Antibody variants against an Archaeoglobales FeS cluster biogenesis protein

The target was the FeS cluster biogenesis domain-containing protein from an Archaeoglobales archaeon.

Target sequence, possibly one domain of the protein: MLISEKAVEYLRENSIKEIRLSLFFDCSIKIKIELRKETSGQGIDFGGINVIADEDTLLFLEGLVIDVDLSNGGLIFRPE

Starting antibody Fv, numbered sequentially along each chain: VH: QVQLQQSGAELVKPGASVKISCKASGVSSNGMVINWVKQRPGKGLEWIGQIIPLFDIINYNGKFKGKATLTADKSSSTAYMQLSSLSSEDSAVYFCARAVFLTPNLTLLYWGQGTSVTVSS VL: DIQMTQTTSSLSASLGDRVTISCRASQDIDGNLNWYQQKPDGTVKLLIYYANRLQSGVPSRFSGSGSGTDYSLTISNLEQEDIATYFCQQNDDLPFTFGGGTKLEIK

Predicted starting complex, target first:
């Protein structure tokens, strides 16, 4: 899983220091993104953004990029 | 680069079984979500089910429970669909499709070329 | 199950035309609507996801719109390569379901 430079800049401009990624299983797999303005201090650093996710979530997100598309309301996932 | 290669066409007798393969290349097997879709001539597309090997999840369309069995081999990035007790209604083209999370949902992004199954009397 | 209806099964238009293909869901699907193109050789390609988001590599003459139960695909400046059958599909709930398809022919 990667975060694009545009997404890092967008997160920084909005004072976001941490994102939390999780999966939930309701008929279909969905990805939940939680944005935090403060960091818990334990996670993976992506360009100064702390990422919290469990191992299975990170394995599922392999080959995805977190990007930003302001016409679509902010953060999105796309393939590399 | 991402390619889904399906096994070749099948000509089978009523009552038999067939197993169709779908091999993914150019992409990690960890996030693999393989869906299967049936297309009969002059009919629309019908979703059969999906398999998510990382989590051992299989979701079936109720119309295909007992007809289709979905399996996968994570080490070879290959998904399989077995069709049992074949009848003329099972003659169709069968697609595999890899879903990718395109916010906000899983979307059928990469499609195989289709496998024709013909059930002859 | 959510039923998807494309009332127009076939459509004939001229090169350069603007065409609109409609799709209706039996319940509100909250924008969870995708459009696929199936070429005459049988190959299937994603065009639009989440009602109006253009997939990478798809020409900008394709656009999607709609909300709730009513959705449409618009093709502007129709080209020869656009000869295909177009399917809508909902991914709001399982089982995923498709519209019956709209076959586009060019005069």
């Amino acid at each position: 899983m990667l975060i694009s430079e545009k997404a890092v800049e967008y997160l920084r401009e909005n004072s976001i220091k941490e994102i939390r990624l999780s999966l939930f299983f309701d008929c279909s797999i969905k990805i939940k993104i939680e944005l935090r303005k403060e960091t818990s201090g334990q996670g993976i650093d992506f360009g100064g953004i702390n990422v919290i996710a469990d191992e299975d979530t990170l394995l599922f997100l392999e080959g995805l990029v977190i990007d930003v598309d302001l016409s679509n309301g902010g953060l999105i996932f796309r393939p590399e | 680069q991402v390619q889904l290669q399906q096994s070749g066409a099948e000509l089978v007798k009523p009552g038999a079984s067939v197993k169709i393969s779908c091999k993914a290349s150019g992409v990690s097997s960890n996030g693999m979500v393989i869906n299967w879709v049936k297309q009969r001539p002059g009919k629309g597309l019908e979703w059969i089910g999906q398999i998510i090997p990382l989590f051992d999840i299989i979701n079936y369309n109720g119309k295909f429970k007992g007809k289709a069995t979905l399996t996968a081999d994570k080490s070879s990035s290959t998904a399989y669909m077995q069709l049992s007790s074949l009848s003329s209604e099972d003659s169709a083209v069968y697609f595999c499709a890899r879903a990718v999370f395109l916010t906000p949902n899983l979307t059928l992004l990469y499609w195989g070329q289709g496998t024709s199954v013909t059930v002859s009397s | 199950d959510i039923q998807m209806t494309q009332t127009t099964s076939s459509l004939s238009a001229s090169l350069g035309d603007r065409v609109t293909i409609s799709c209706r869901a039996s319940q509100d699907i909250d924008g969870n609507l995708n459009w696929y193109q199936q070429k005459p050789d049988g190959t299937v390609k994603l065009l639009i996801y989440y009602a109006n988001r253009l997939q990478s590599g798809v020409p900008s003459r394709f656009s999607g719109s709609g909300s709730g139960t009513d959705y449409s695909l618009t093709i502007s400046n129709l080209e020869q390569e656009d000869i295909a059958t177009y399917f809508c599909q909902q991914n709001d709930d399982l089982p995923f379901t498709f519209g019956g398809g709209t076959k586009l022919e060019i005069k």

All structures and binding effects described here were computed, not measured.

Given VH T103→N/VL R53→Y, the model expected diminished binding relative to the start, which remained the working design. VL Y53 lay against target D69, N72 and I76, where the arginine had made little contact. VH N103, however, left target I76 and hydrogen-bonded to the backbone of L75 instead of F77. Neither swap could be blamed individually.

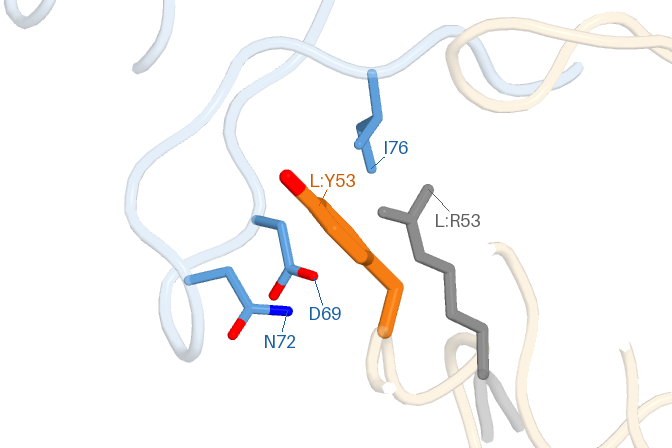
VL R53→Y, with the old side chain in gray, the new one in orange, and target D69, N72 and I76 in blue. Each close-up shows one of several predicted models, with close polar atoms joined by dashes; the text follows the consensus of the predictions, so the two can differ.

With VH T103→V engineered in, the antibody was predicted to be a looser partner. Valine rested against target I33 and F77 but lost threonine's contact with I76 and its hydrogen bond to the F77 backbone. Since the two side chains are similar in size, the missing hydroxyl was a plausible cause.

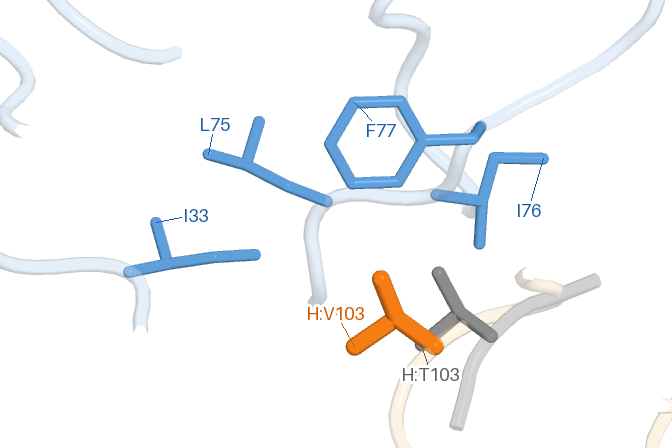
VH T103→V beside target I33, L75, I76 and F77.

On making VH N30→R/VL R53→Y, predicted binding went down. VH R30 kept contact with target L59 but gave up asparagine's hydrogen bond to E62. VL Y53 again covered target D69, N72 and I76, now with a hydrogen bond to N72. The tyrosine either failed to offset the loss or carried a cost of its own.

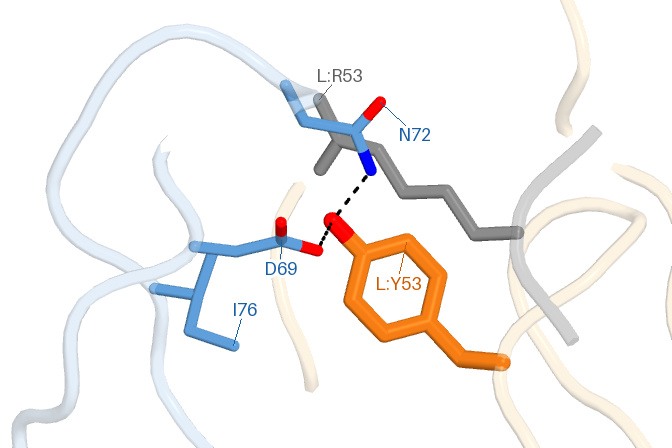
VL R53→Y with target D69, N72 and I76.

When VH L109→I/Y110→P was made, modelled binding was far poorer. Both positions lost their faint contact with target P79, and VH N30 came away from target L59 and E62, although VH R98 found the E62 backbone. Proline restricts the main chain, so these distant changes may have reflected a distorted base of CDR-H3.

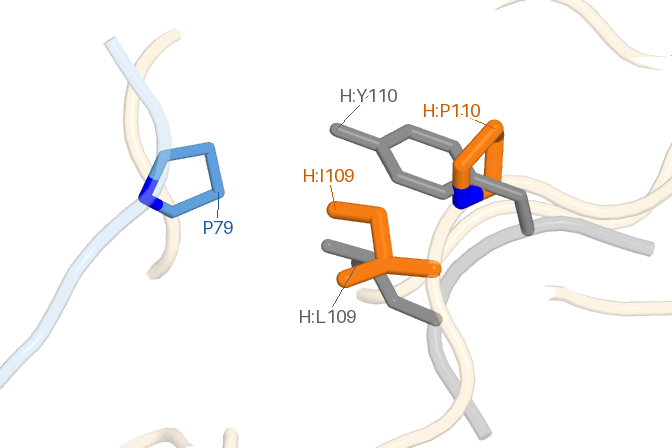
VH L109→I/Y110→P near target P79.

Between the working design and the VH S28→N/VL L94→N variant, neither was clearly the better predicted binder, and the swaps were dropped. VH N28 leaned on target E62 and bonded to its backbone, where serine had already offered that residue a hydrogen bond. VL N94 lost leucine's contact with target C27. The effects may have cancelled, or both may have been small.

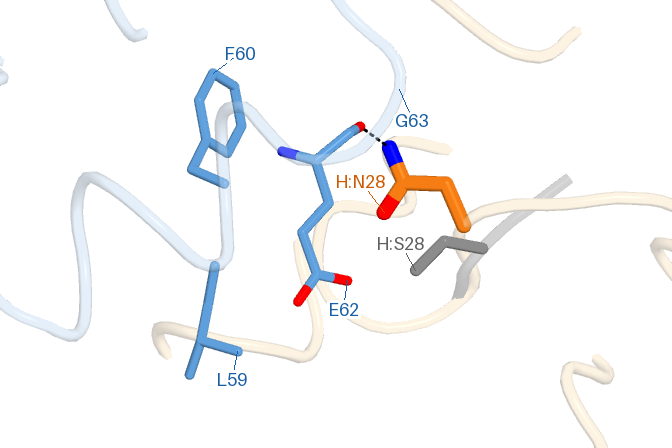
VH S28→N among target L59, F60, E62 and G63.

Given VH S28→D/L54→I/V100→T, the model expected greatly diminished binding. It could not place the antibody reliably, so there were no new contacts to interpret. Previously, VH S28 had hydrogen-bonded to target E62, VH L54 had covered target L59 and F60, and VH V100 had grazed target L64 and P79. Repulsion between the aspartate and E62 was one possibility.

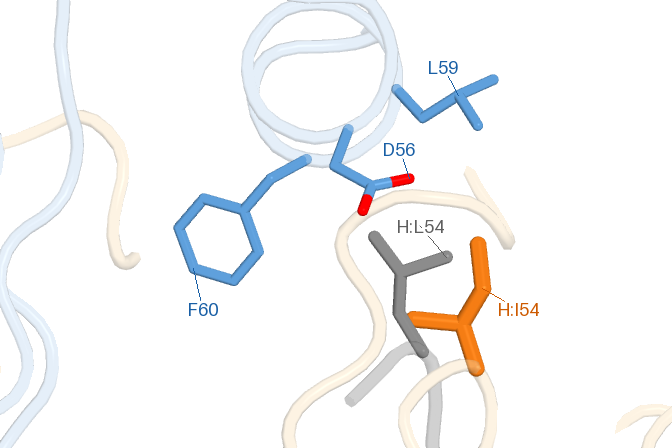
VH L54→I, laid onto the working design's pose, with target D56, L59 and F60.

With VH N30→E/P104→V engineered in, the antibody was predicted to be a tighter partner, and this became the working design. Proline had made no lasting contact, whereas VH V104 nestled against target I31 and I33 and formed a main-chain hydrogen bond with I31. Valine has the backbone NH that proline lacks, which may have helped the loop pair with this strand. VH F101 also gained target I29 and F60 while leaving F77. VH E30 kept target L59 but lost E62, and VH T103 lost its bond to target F77. The contacts pointed toward valine, though it was never tried alone.

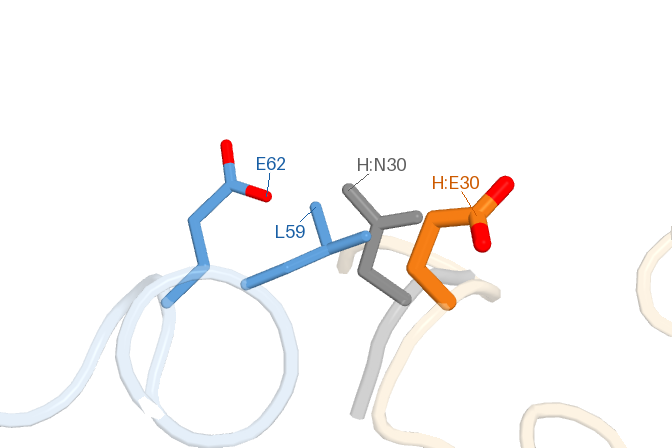
VH N30→E beside target L59 and E62.

On making VH G31→F/F101→L/VL D92→N, predicted binding fell sharply. VH L101 retained target I31 and F60 but no longer reached I29, K30 or L61, and the main-chain bond from VH L102 to target F77 disappeared. The other two swapped positions stayed at the fringe of the interface. Losing the broad aromatic ring seemed the likeliest cause.

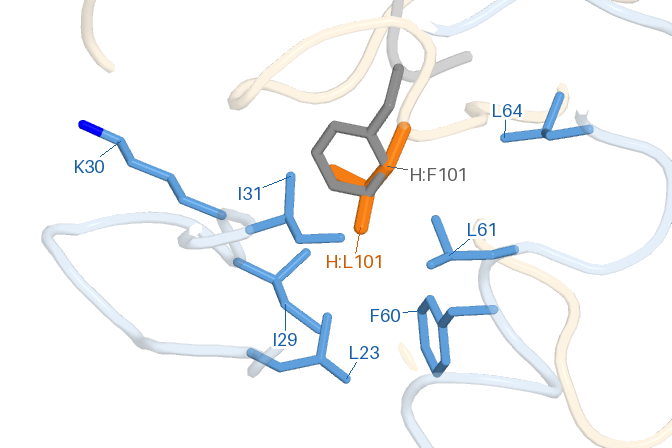
VH F101→L amid target I29, K30, I31, F60 and L61.

When VH F55→I/T103→V/L106→S was made, modelled binding was much poorer, with no dependable bound arrangement. VH F55 had sat among target L23, F25, I29, D56 and F60, VH L106 had touched target I29, and VH T103 had only skimmed target F77. Shrinking the phenylalanine and leucine together probably stripped too much cover from this largely hydrophobic patch.

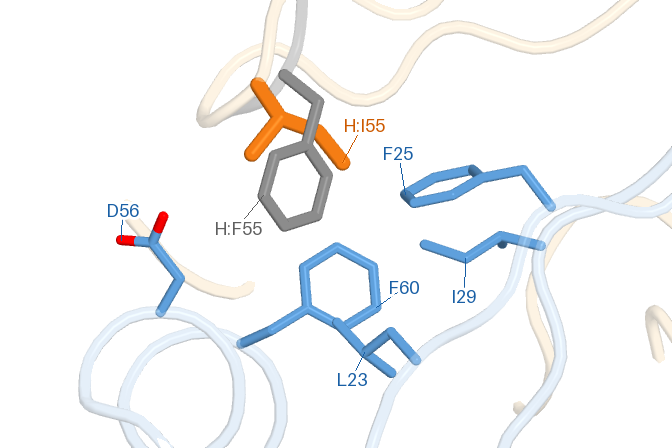
VH F55→I, overlaid on the working design's pose, with target L23, F25, I29, D56 and F60.

Of the working design and the VH E30→F/F101→W/N105→E variant, the better predicted binder was the working design, by a wide margin. VH W101 kept most of phenylalanine's neighbors, trading target L61 for L64, and VH E105 turned a glancing contact with target K30 into a salt bridge. Meanwhile, VH F30 hardly reached target L59, and VH L106 left target I29. These contacts did not readily explain so large a drop.

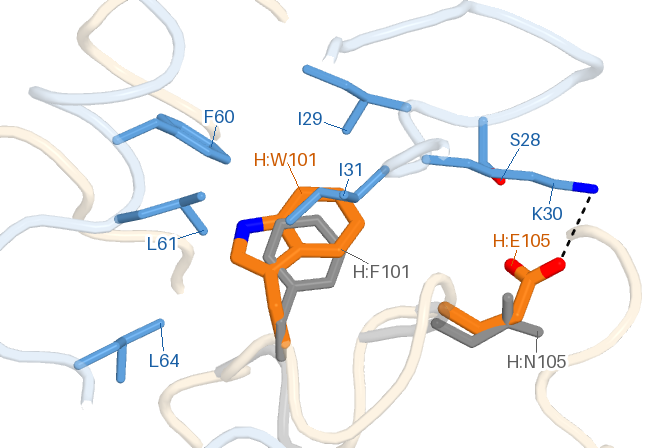
VH F101→W/N105→E with target I29, K30, I31, F60, L61 and L64.

Given VH E30→R, the model expected improved binding, and the swap was carried forward. Arginine kept the contact with target L59 and added a salt bridge to E62, while VH L54 regained target L59. Replacing a negative charge with a positive one beside an acidic residue was the likely benefit. The earlier variant with arginine here had not formed this bridge, so its surroundings appeared to matter.

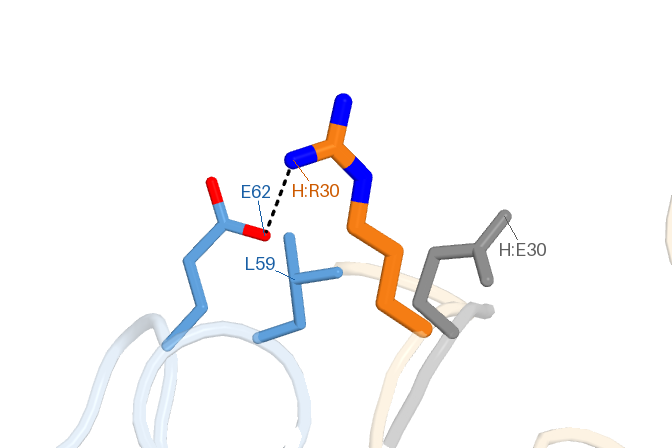
VH E30→R next to target L59 and E62.

With VH T103→F/V104→M/VL L94→Y engineered in, the antibody was predicted to be a far looser partner. VH M104 kept the main-chain bond to target I31 but lost valine's fit against I31 and I33, and VH F103, like threonine, only brushed the surface. VL Y94 gained a backbone bond with target C27, yet VH F55 lost target F25 and I29. The bulkier side chains may have pushed the antibody off its hydrophobic contacts.

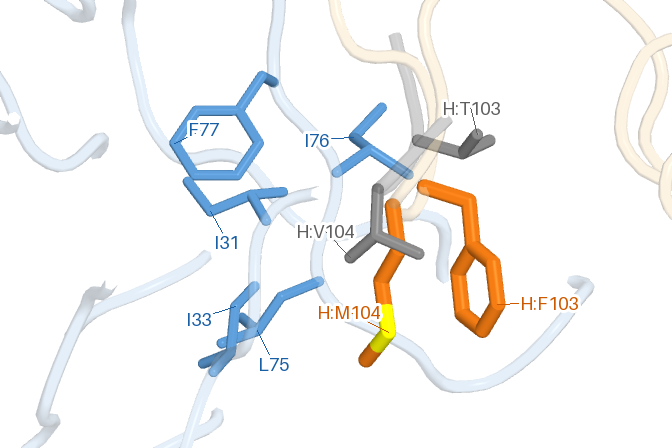
VH T103→F/V104→M near target I31, I33, L75, I76 and F77.

On making VH F55→Y/L102→V, predicted binding dropped steeply. Tyrosine kept phenylalanine's contacts and added a hydrogen bond to target D56, and valine preserved the main-chain bond to target F77. Elsewhere, VH R30 lost its bridge to target E62, and VL R53 its bond to the target G73 backbone. The local contacts did not explain the result, though a partly buried hydroxyl or a β-branched residue in the loop might have been costly.

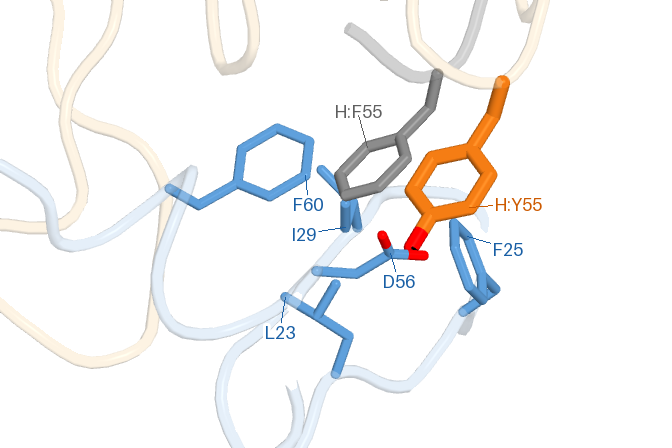
VH F55→Y among target L23, F25, I29, D56 and F60.

When VH L54→K/VL G31→N/VL R53→I was made, modelled binding was better, and all three swaps entered the working design. VH K54 still lay along target L59 and F60, as its long aliphatic stem allows, and added a salt bridge to D56. VL N31 hydrogen-bonded to target N72, where glycine had made no stable contact. VL I53 stayed against target D69 and I76 without arginine's bridge to D69 or bond to G73. VL Y49 gained a bond to the target F77 backbone, while VH R30 lost its bridge. No single swap could take the credit.

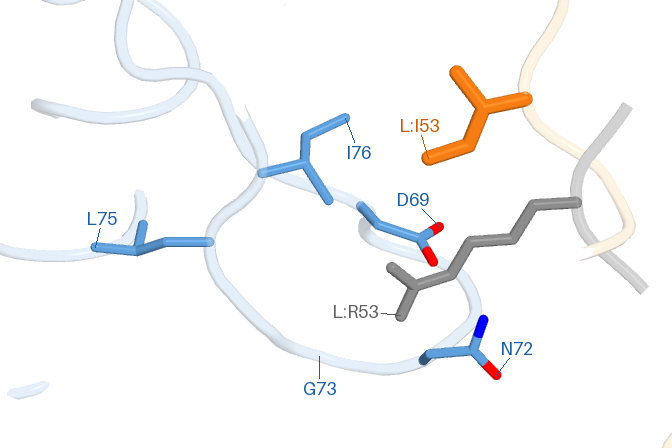
VL R53→I with target D69, N72, G73, L75 and I76.

Of the working design and the VH S28→N/N105→Y variant, neither was predicted to bind appreciably better, so the working design stood. VH N28 hydrogen-bonded to target E62, and VH Y105 lay against target K30, both replacing marginal contacts. Such gains, presumably at the exposed rim, may only have repaid the cost of displacing water.

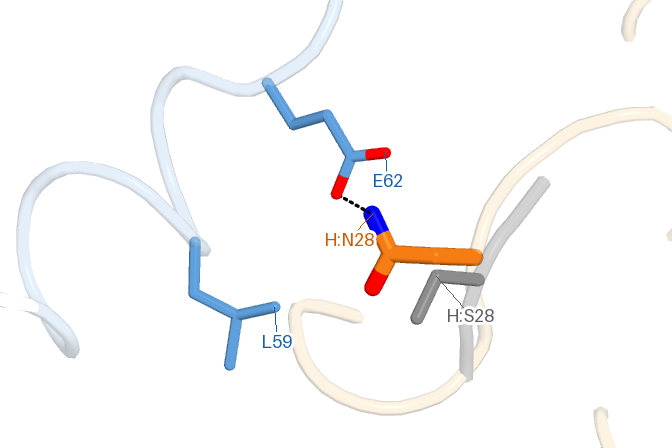
VH S28→N beside target L59 and E62.

Given VL I53→F, the model expected essentially unaltered binding, and isoleucine stayed. The ring met the same target residues, D69 and I76, while VH T103 and VL Y49 picked up target I76 and VH L102 reached target R78. Isoleucine apparently already supplied enough hydrophobic surface here.

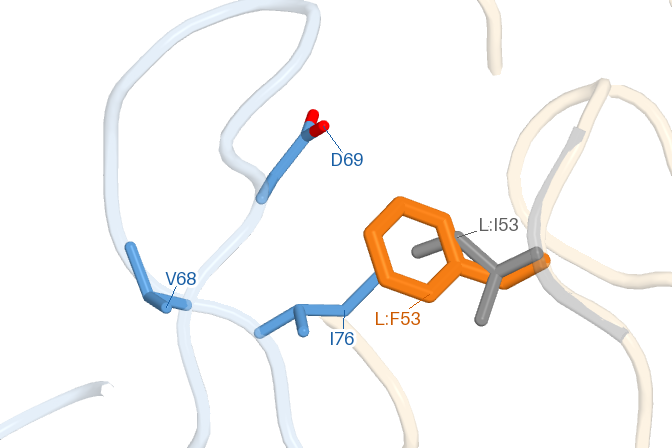
VL I53→F near target V68, D69 and I76.

With VH R30→E/K54→R engineered in, the antibody was predicted to be about as tight a partner as before, and the swaps were not kept. VH R54 reproduced lysine's salt bridge to target D56 and its contacts with L59 and F60. VH E30 touched target L59 just as arginine had. That arginine was no longer bridging to target E62, which may explain why reversing its charge now seemed to matter little.

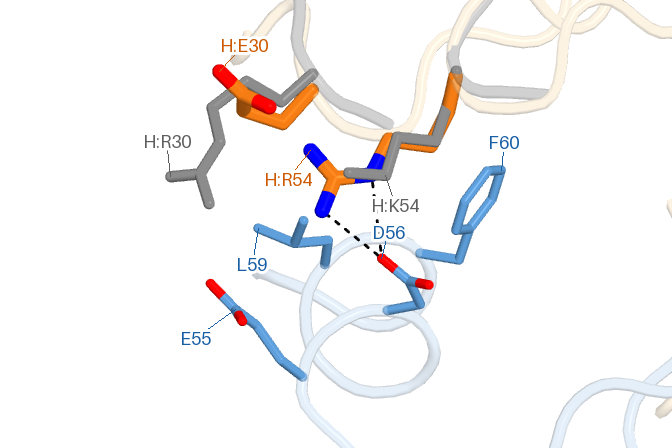
VH R30→E/K54→R with target E55, D56, L59 and F60.

The best design overall carried VH N30→R/L54→K/P104→V and VL G31→N/R53→I. It was predicted to bind far better than the start, with a confidently modelled interface.

Final sequence: VH: QVQLQQSGAELVKPGASVKISCKASGVSSRGMVINWVKQRPGKGLEWIGQIIPKFDIINYNGKFKGKATLTADKSSSTAYMQLSSLSSEDSAVYFCARAVFLTVNLTLLYWGQGTSVTVSS VL: DIQMTQTTSSLSASLGDRVTISCRASQDIDNNLNWYQQKPDGTVKLLIYYANILQSGVPSRFSGSGSGTDYSLTISNLEQEDIATYFCQQNDDLPFTFGGGTKLEIK

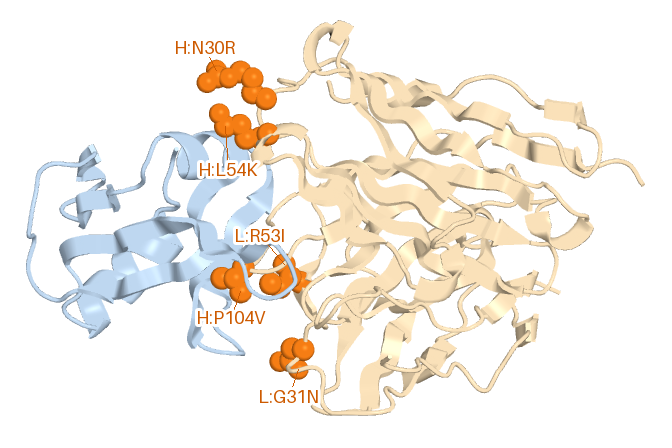
The final complex, with the target in pale blue, the antibody in pale orange, and side chains that differ from the start as orange spheres.

Taken together, the predictions favored hydrophobic cover over target strand residues L23, F25, I29 and I31 and helix residue F60. Phenylalanines at VH 55 and 101 carried this patch, supported by aliphatic VH V33, I52, I57 and L106. They also favored a CDR-H3 that paired with the target's backbone, VH L102 with target F77 and a compact VH V104 with target I31.

Around that core, the predictions favored a long, positive side chain at VH 54, either lysine or arginine, facing target D56. Arginine at VH 30 helped when it reached target E62. On the light chain, the favored combination put asparagine at VL 31 near target N72 and isoleucine or phenylalanine at VL 53 against target I76.

The swaps to avoid, mostly judged in combination, were replacing either core phenylalanine, enlarging VH 103 and 104, shrinking VH L106, and placing proline at VH 110 or aspartate at VH 28. Variants that added a hydrogen bond or salt bridge while altering a core phenylalanine were still predicted to bind far worse.